User: The target is the tRNA lysidine(34) synthetase TilS from a Chloroflexota bacterium, possibly just one domain of it. The binder is a nanobody, numbered sequentially along the chain.
Target: MTEAPRERVPAEPVRIAVPGETSLPCWHVTARVIAGAADASPGAFVAHFDAARLGTCLFVRRRRTGDRFRPLGMSGEKKLQDFMVDARIPAAHRDEVPIVCSESQIAWVVGWRIDDRMKVSPDTRAVLRLEFSPE
Starting nanobody: QVQLQESGGGLVQPGGSLRLSCAASGSIFTINSMGWYRQAPGKQRELVAAIFFPGFTEYADSVKGRFTISRDNAKNTVYLQMNSLKPEDTAVYYCTATDPQRERDYWGQGTQVTVSS
Where does the nanobody sit, and what holds it there?

Reply: TilS enzymes modify a tRNA anticodon base. The site combines a loop around target S41 to F45, a patch around P90, H93 and E96, and a strand region with W112 and R113. Everything here, structures and binding outcomes alike, is a model prediction, not an experimental finding.

In the starting pose, binder CDR1 covers the 41–45 loop. F29 rests on target P42 and shares a backbone-backbone hydrogen bond with A44, T30 touches G43, and N32 contacts W112 while its side chain hydrogen-bonds to G111's backbone. In CDR2, F52 and E58 meet target P90, F53 meets F45, P54 lies among W27, F45 and P134, and F56 sits against H93. E58 also hydrogen-bonds to H93, as does the backbone of T57. In CDR3, P100 touches W112 and its backbone bonds to R113. E103 pairs with R113, and D105 with R88, through opposite charges.

User: Round 1 makes two swaps in that starting design, F56I in CDR2 and E103L in CDR3. What happens?

Reply: The pair ranks worse, so the starting design remains the incumbent. F56 had been against target H93 and E103 had held a salt bridge with R113; the model settles on no reliable placement for I56 or L103. Leucine has no charge to offer R113, which probably hurts, but the two swaps came together and their shares can't be separated.

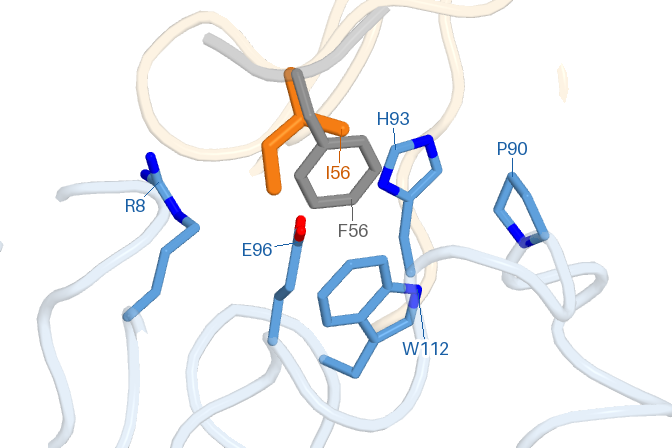
F56I laid onto the earlier pose near target R8, P90, H93, E96 and W112, with the old side chain gray, the new one orange and the target's residues blue. In every panel, a dashed line is a polar contact in that particular model; the description keeps to bonds found in a majority of the models.

User: Round 2 goes back to the incumbent and tries F56M with T57L, neighbours in CDR2. How does that pair do?

Reply: It ranks better and becomes the incumbent. M56 keeps the contact with target H93 and adds one with E96. L57 still makes its backbone hydrogen bond to H93, a bond that doesn't depend on the side chain. Methionine's long, nonpolar side chain may explain the extra reach, though what L57 contributes is unclear.

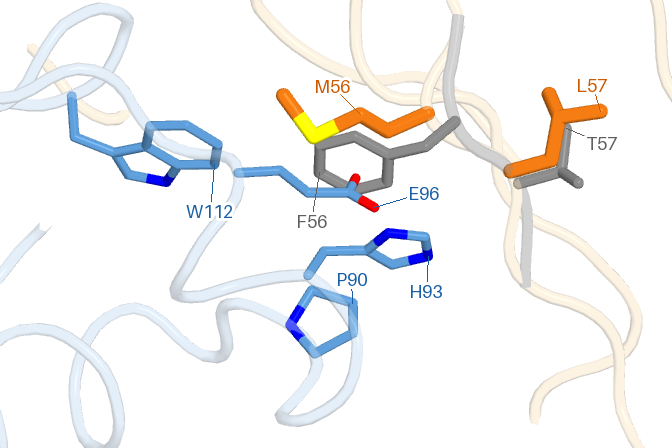
F56M and T57L beside target P90, H93, E96 and W112.

User: Round 3 keeps M56 and L57 and makes one swap, E103Q. Glutamine is about the same size as glutamate but neutral. Does that matter?

Reply: It is predicted to be harmful, and the incumbent stays. E103 both touches target R113 and forms a salt bridge with it; Q103 keeps the touch and loses the salt bridge. Since size barely changes, the missing negative charge is the likely reason.

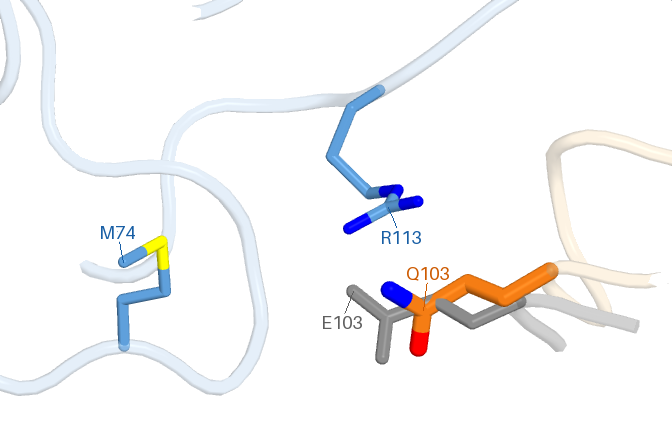
E103Q facing target M74 and R113.

User: Round 4 is E58F, at the end of CDR2. What does a large aromatic do there?

Reply: It ranks worse, and E58 is kept. In the incumbent, E58 lies against target P90; F58 has no dependable position in the model. The swap trades a charged side chain for a bulky, nonpolar one, and this spot probably doesn't accommodate that change well.

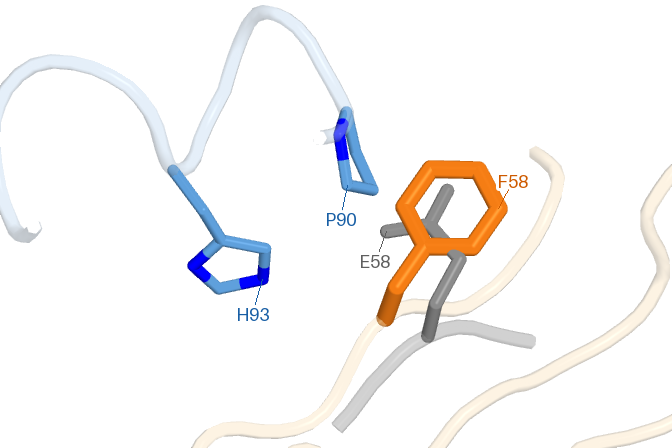
E58F near target P90 and H93.

User: Round 5 is T30S in CDR1, which removes just one methyl group. Is that enough to register?

Reply: Yes, it ranks worse, and T30 remains. T30 touches target G43, while S30 isn't placed with confidence. Serine offers less nonpolar surface than threonine, which may be why the contact fades.

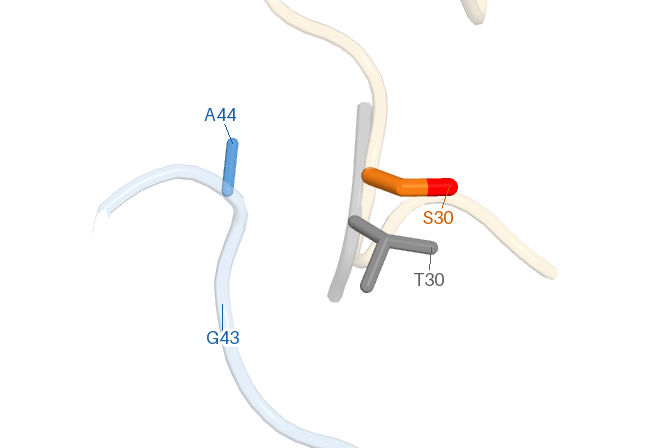
T30S beside target G43 and A44.

User: Round 6 makes three swaps in the incumbent: F29R and T30L in CDR1, and M56F, which restores the original residue at 56. Where does that land?

Reply: It ranks better, and all three swaps are carried forward. R29 gives up F29's contact with target P42 but keeps the backbone-backbone bond with A44. L30 makes only light contact with S41, G43 and A44. F56 reaches H93, E96 and V97, one residue more than M56 did, and the unchanged N32 gains F45. Added nonpolar surface at 30 and 56 may help, but no single swap can claim the gain.

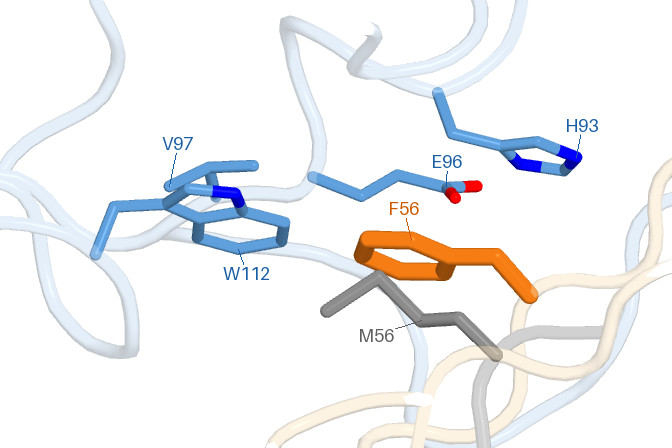
M56F among target H93, E96, V97 and W112.

User: Round 7 takes that incumbent and tries I28T with R29S, both in CDR1. Does the loop tolerate smaller polar residues?

Reply: Not by this prediction: the pair ranks worse, and I28 and R29 stay. Residue 28 has no lasting contact with the target before or after. S29 keeps the backbone-backbone bond with target A44, and L30 even gains G43, while N32 loses F45. Those mixed changes don't clearly explain the result, and the two swaps can't be told apart.

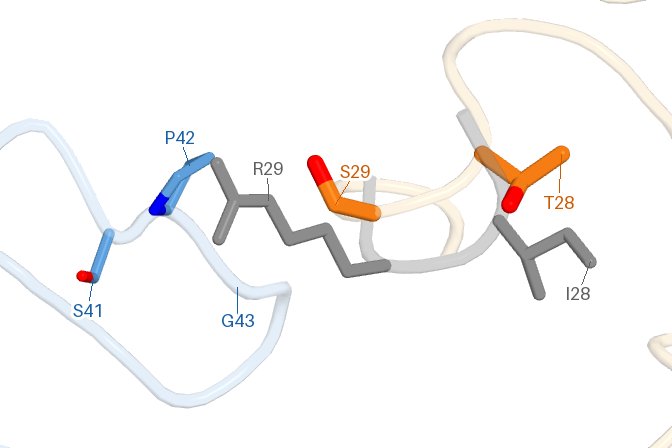
I28T and R29S near target S41, P42 and G43.

User: Round 8 is I31H, also in CDR1. I31 seems to do little, so is it free to change?

Reply: It isn't: the swap ranks far worse, and I31 stays. I31 makes only slight contact with target A44, and H31 has no trustworthy placement. Replacing a nonpolar side chain with a polar one beside an alanine may be unfavourable, though so small a contact hardly accounts for so large a drop.

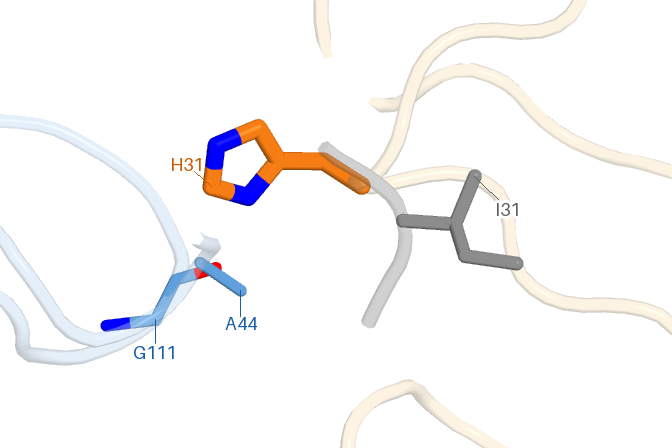
I31H near target A44 and G111.

User: Round 9 is N32S. Both residues are polar, so can serine stand in for asparagine?

Reply: It is predicted to be very harmful, and N32 stays. N32 touches target F45 and W112, and its side chain hydrogen-bonds to the backbone of G111. The model can't place S32 reliably, so none of those contacts can be counted on. Serine is shorter, and probably can't cover the same ground.

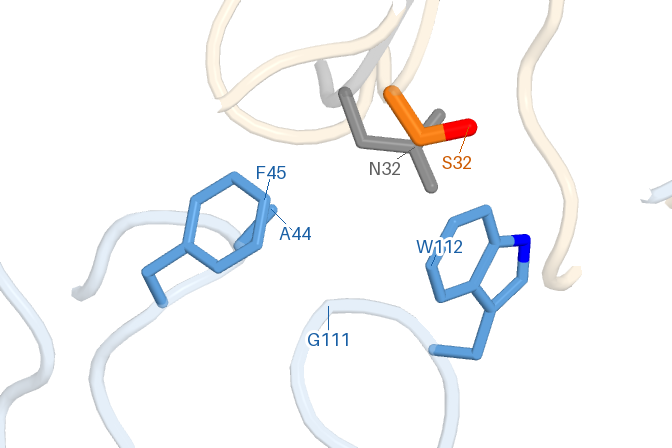
N32S among target A44, F45, G111 and W112.

User: Round 10 makes three swaps: R29Q in CDR1, F56N in CDR2 and Q101Y in CDR3. What comes of them?

Reply: Together they rank far worse, so the incumbent is unchanged. Before, R29 shared its backbone bond with target A44, F56 covered H93, E96 and V97, and Q101 lightly met P42, W112 and R113. None of the three replacements has a confident position. Asparagine is smaller and more polar than phenylalanine, a plausible part of the loss, but the damage can't be divided among them.

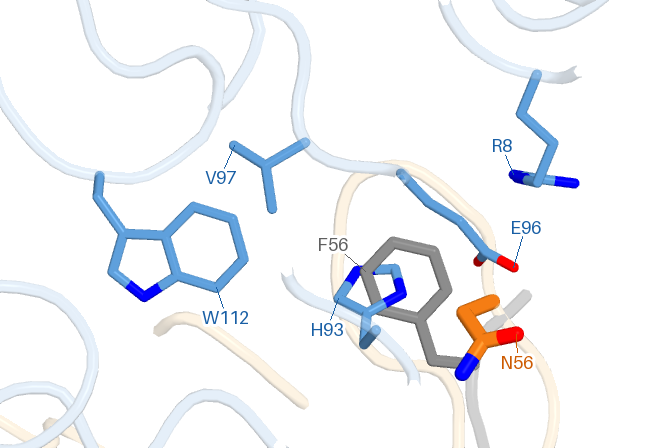
F56N near target R8, H93, E96, V97 and W112.

User: Round 11 tries R29I, F56L and P100A, so one swap in each CDR. Do these nonpolar replacements fare well?

Reply: No, the trio ranks far worse, and the incumbent holds. Yet many contacts survive: I29 keeps the backbone-backbone bond with target A44, L56 keeps H93 and E96 but loses V97, and A100 still touches W112. The whole pose shifts, however. The contacts alone don't explain such a large fall, and no one swap can be blamed.

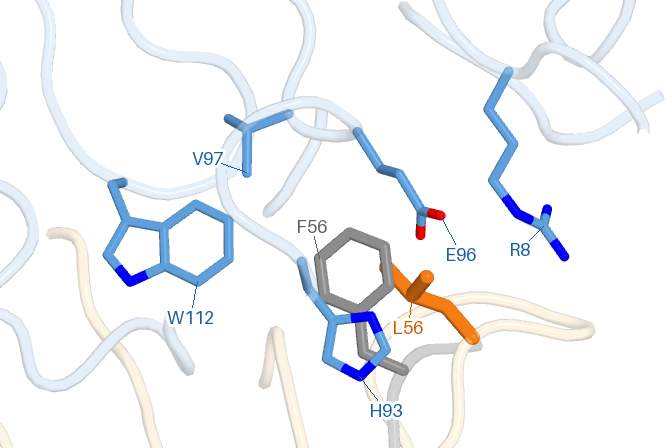
F56L beside target R8, H93, E96, V97 and W112.

User: Round 12 is a single swap, F53T, which puts a small polar residue in the middle of CDR2. What does losing that aromatic ring do?

Reply: It is predicted to be helpful, and T53 joins the incumbent. F53 touched target F45 only; T53 touches F45 and W27. Elsewhere, F56 loses its contact with V97. A smaller side chain may simply suit the space between W27 and F45 better.

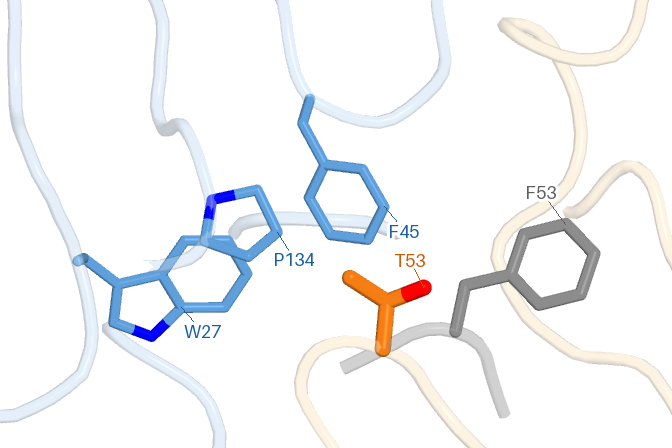
F53T near target W27, F45 and P134.

User: Round 13 goes the other way at the same position, with T53W. Is a still larger ring any use?

Reply: It ranks worse, and T53 stays. W53 holds on to target F45 but loses W27, and the neighbouring P54 loses P134. Tryptophan's bulk is the likely problem, in keeping with the small residue being favoured over phenylalanine here.

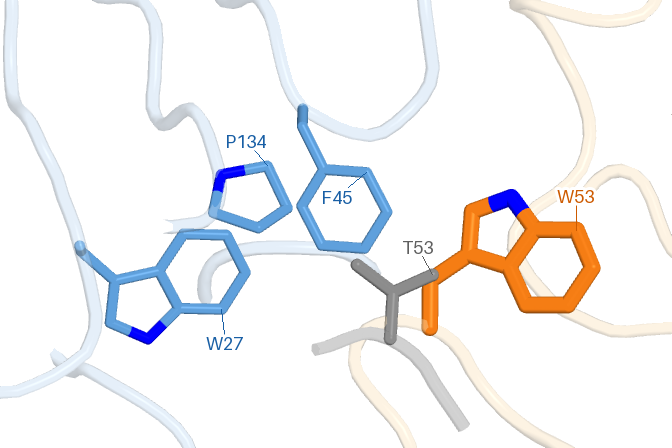
T53W near target W27, F45 and P134.

User: Round 14 pairs F56L in CDR2 with R102Y in CDR3. How does the incumbent take it?

Reply: Badly: the pair ranks far worse and is dropped. In the incumbent, F56 now lies against target P90, A92 and H93, while R102 only grazes S41. Neither L56 nor Y102 gets a reliable placement. Losing the aromatic ring at 56 may contribute, but R102Y came with it, so the cause stays open.

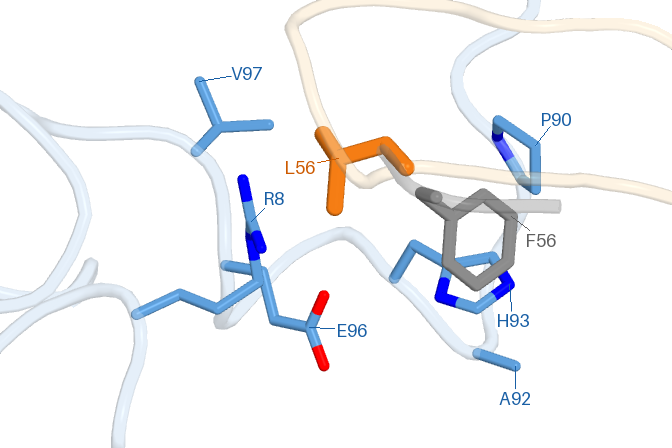
F56L near target R8, P90, A92, H93, E96 and V97.

User: Round 15 is R29L, F56W and R102P. Would a bigger aromatic at 56 do more?

Reply: It does touch more, yet the trio ranks far worse and the incumbent stays. W56 contacts target H93, E96, V97 and W112 and hydrogen-bonds to E96, but gives up P90 and A92. R29 had contacted G43, bonded to S41's backbone through its side chain and shared the backbone bond with A44; L29 keeps only light contact with G43 and A44. P102 has no lasting contact. The pose also shifts, costing N32 its contact with F45 and P100 its contact with A44. Leucine can't replace arginine's side-chain hydrogen bond, which may be part of the loss.

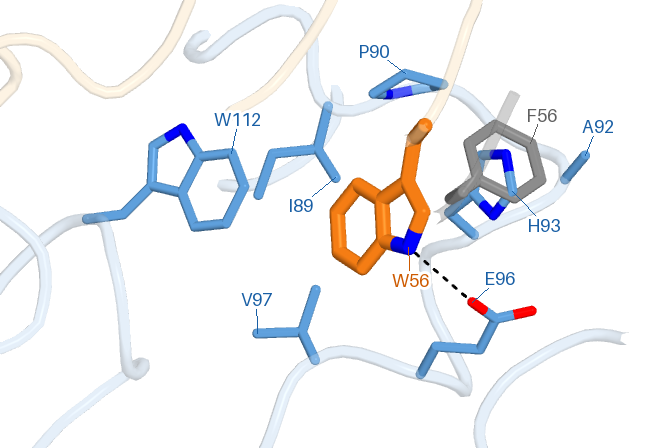
F56W among target I89, P90, A92, H93, E96, V97 and W112.

User: Round 16 stays in CDR1 with R29S and N32Q. Can glutamine, one carbon longer, replace asparagine?

Reply: The combination ranks far worse, so R29 and N32 stay. R29's bonds to target S41 and A44, and N32's bond to G111 and contacts with F45 and W112, are all in doubt, because neither new residue is placed with confidence. The change in side-chain length at both positions may upset the fit, but the pair doesn't show which matters more.

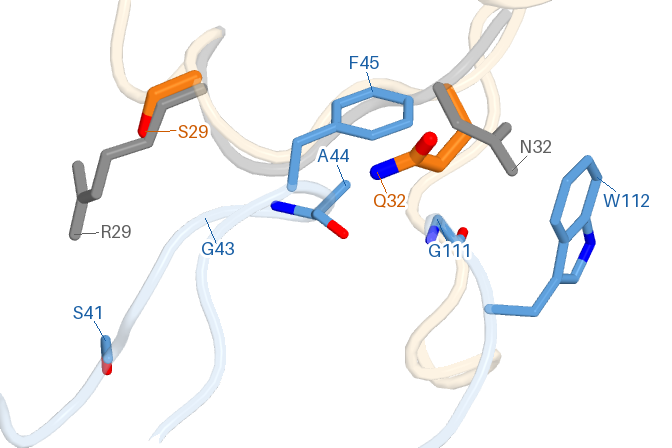
R29S and N32Q laid onto the earlier pose near target S41, G43, A44, F45, G111 and W112.

User: Round 17 is P100Y in CDR3. What does a large aromatic do in place of that proline?

Reply: It is predicted to be very harmful, and P100 stays. P100 touches target A44 and W112, and its backbone hydrogen-bonds to R113. Y100 has no dependable position, so those contacts are no longer supported. Tyrosine is much bulkier, and probably fits poorly here.

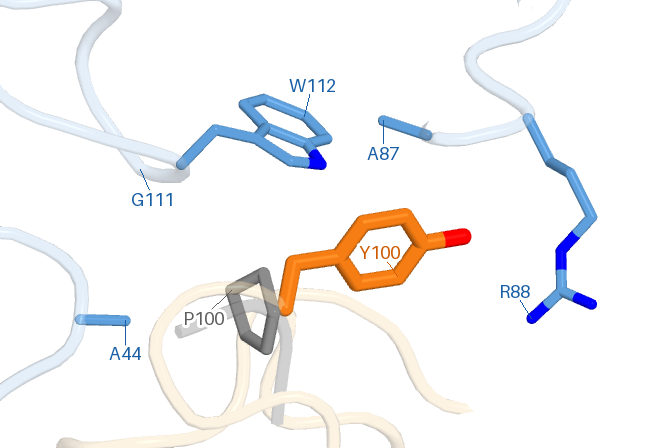
P100Y near target A44, A87, R88, G111 and W112.

User: Which design is the incumbent after that, and how does it compare with the start?

Reply: It is the one from round 12, which differs from the start by F29R, T30L, F53T and T57L, with F56 back in place. It ranks far better than the start, and its modelled interface carries moderate confidence.
Final nanobody: QVQLQESGGGLVQPGGSLRLSCAASGSIRLINSMGWYRQAPGKQRELVAAIFTPGFLEYADSVKGRFTISRDNAKNTVYLQMNSLKPEDTAVYYCTATDPQRERDYWGQGTQVTVSS

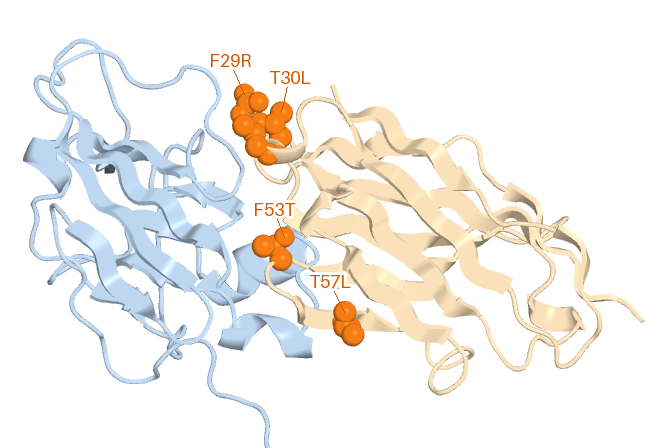
The whole final complex, with the target pale blue, the binder pale orange and the side chains that differ from the start as orange spheres.

User: So what does this target want from a binder?

Reply: The predictions favor a compact polar residue at 32: N32 bonds to target G111 and touches F45 and W112, and serine alone is far worse. They favor proline at 100, against A44 and W112, over a bulky tyrosine. At 103 they favor a negative charge to pair with R113, since even neutral glutamine ranks worse. Glutamate is also preferred to phenylalanine at 58, beside P90.

Between target W27 and F45, position 53 favors small threonine over phenylalanine or tryptophan. Position 31 favors isoleucine over histidine, though its contacts don't show why.

Other preferences are less certain. At 56, by P90, A92 and H93, phenylalanine is in the best design and methionine did well earlier; isoleucine, leucine, asparagine and tryptophan all appear in losing rounds, but always with other swaps. R29, which bonds to S41 and A44, was likewise never replaced alone. L30 and L57 arrived in winning combinations, so their own value is unproven, although trimming the earlier T30 to serine did hurt.

The predictions advise against removing the charge facing R113, crowding the W27 and F45 pocket, or disturbing N32 and P100. They also warn against counting contacts as proof of a better design: the W56 combination touches more of the target around that residue and still ranks far worse.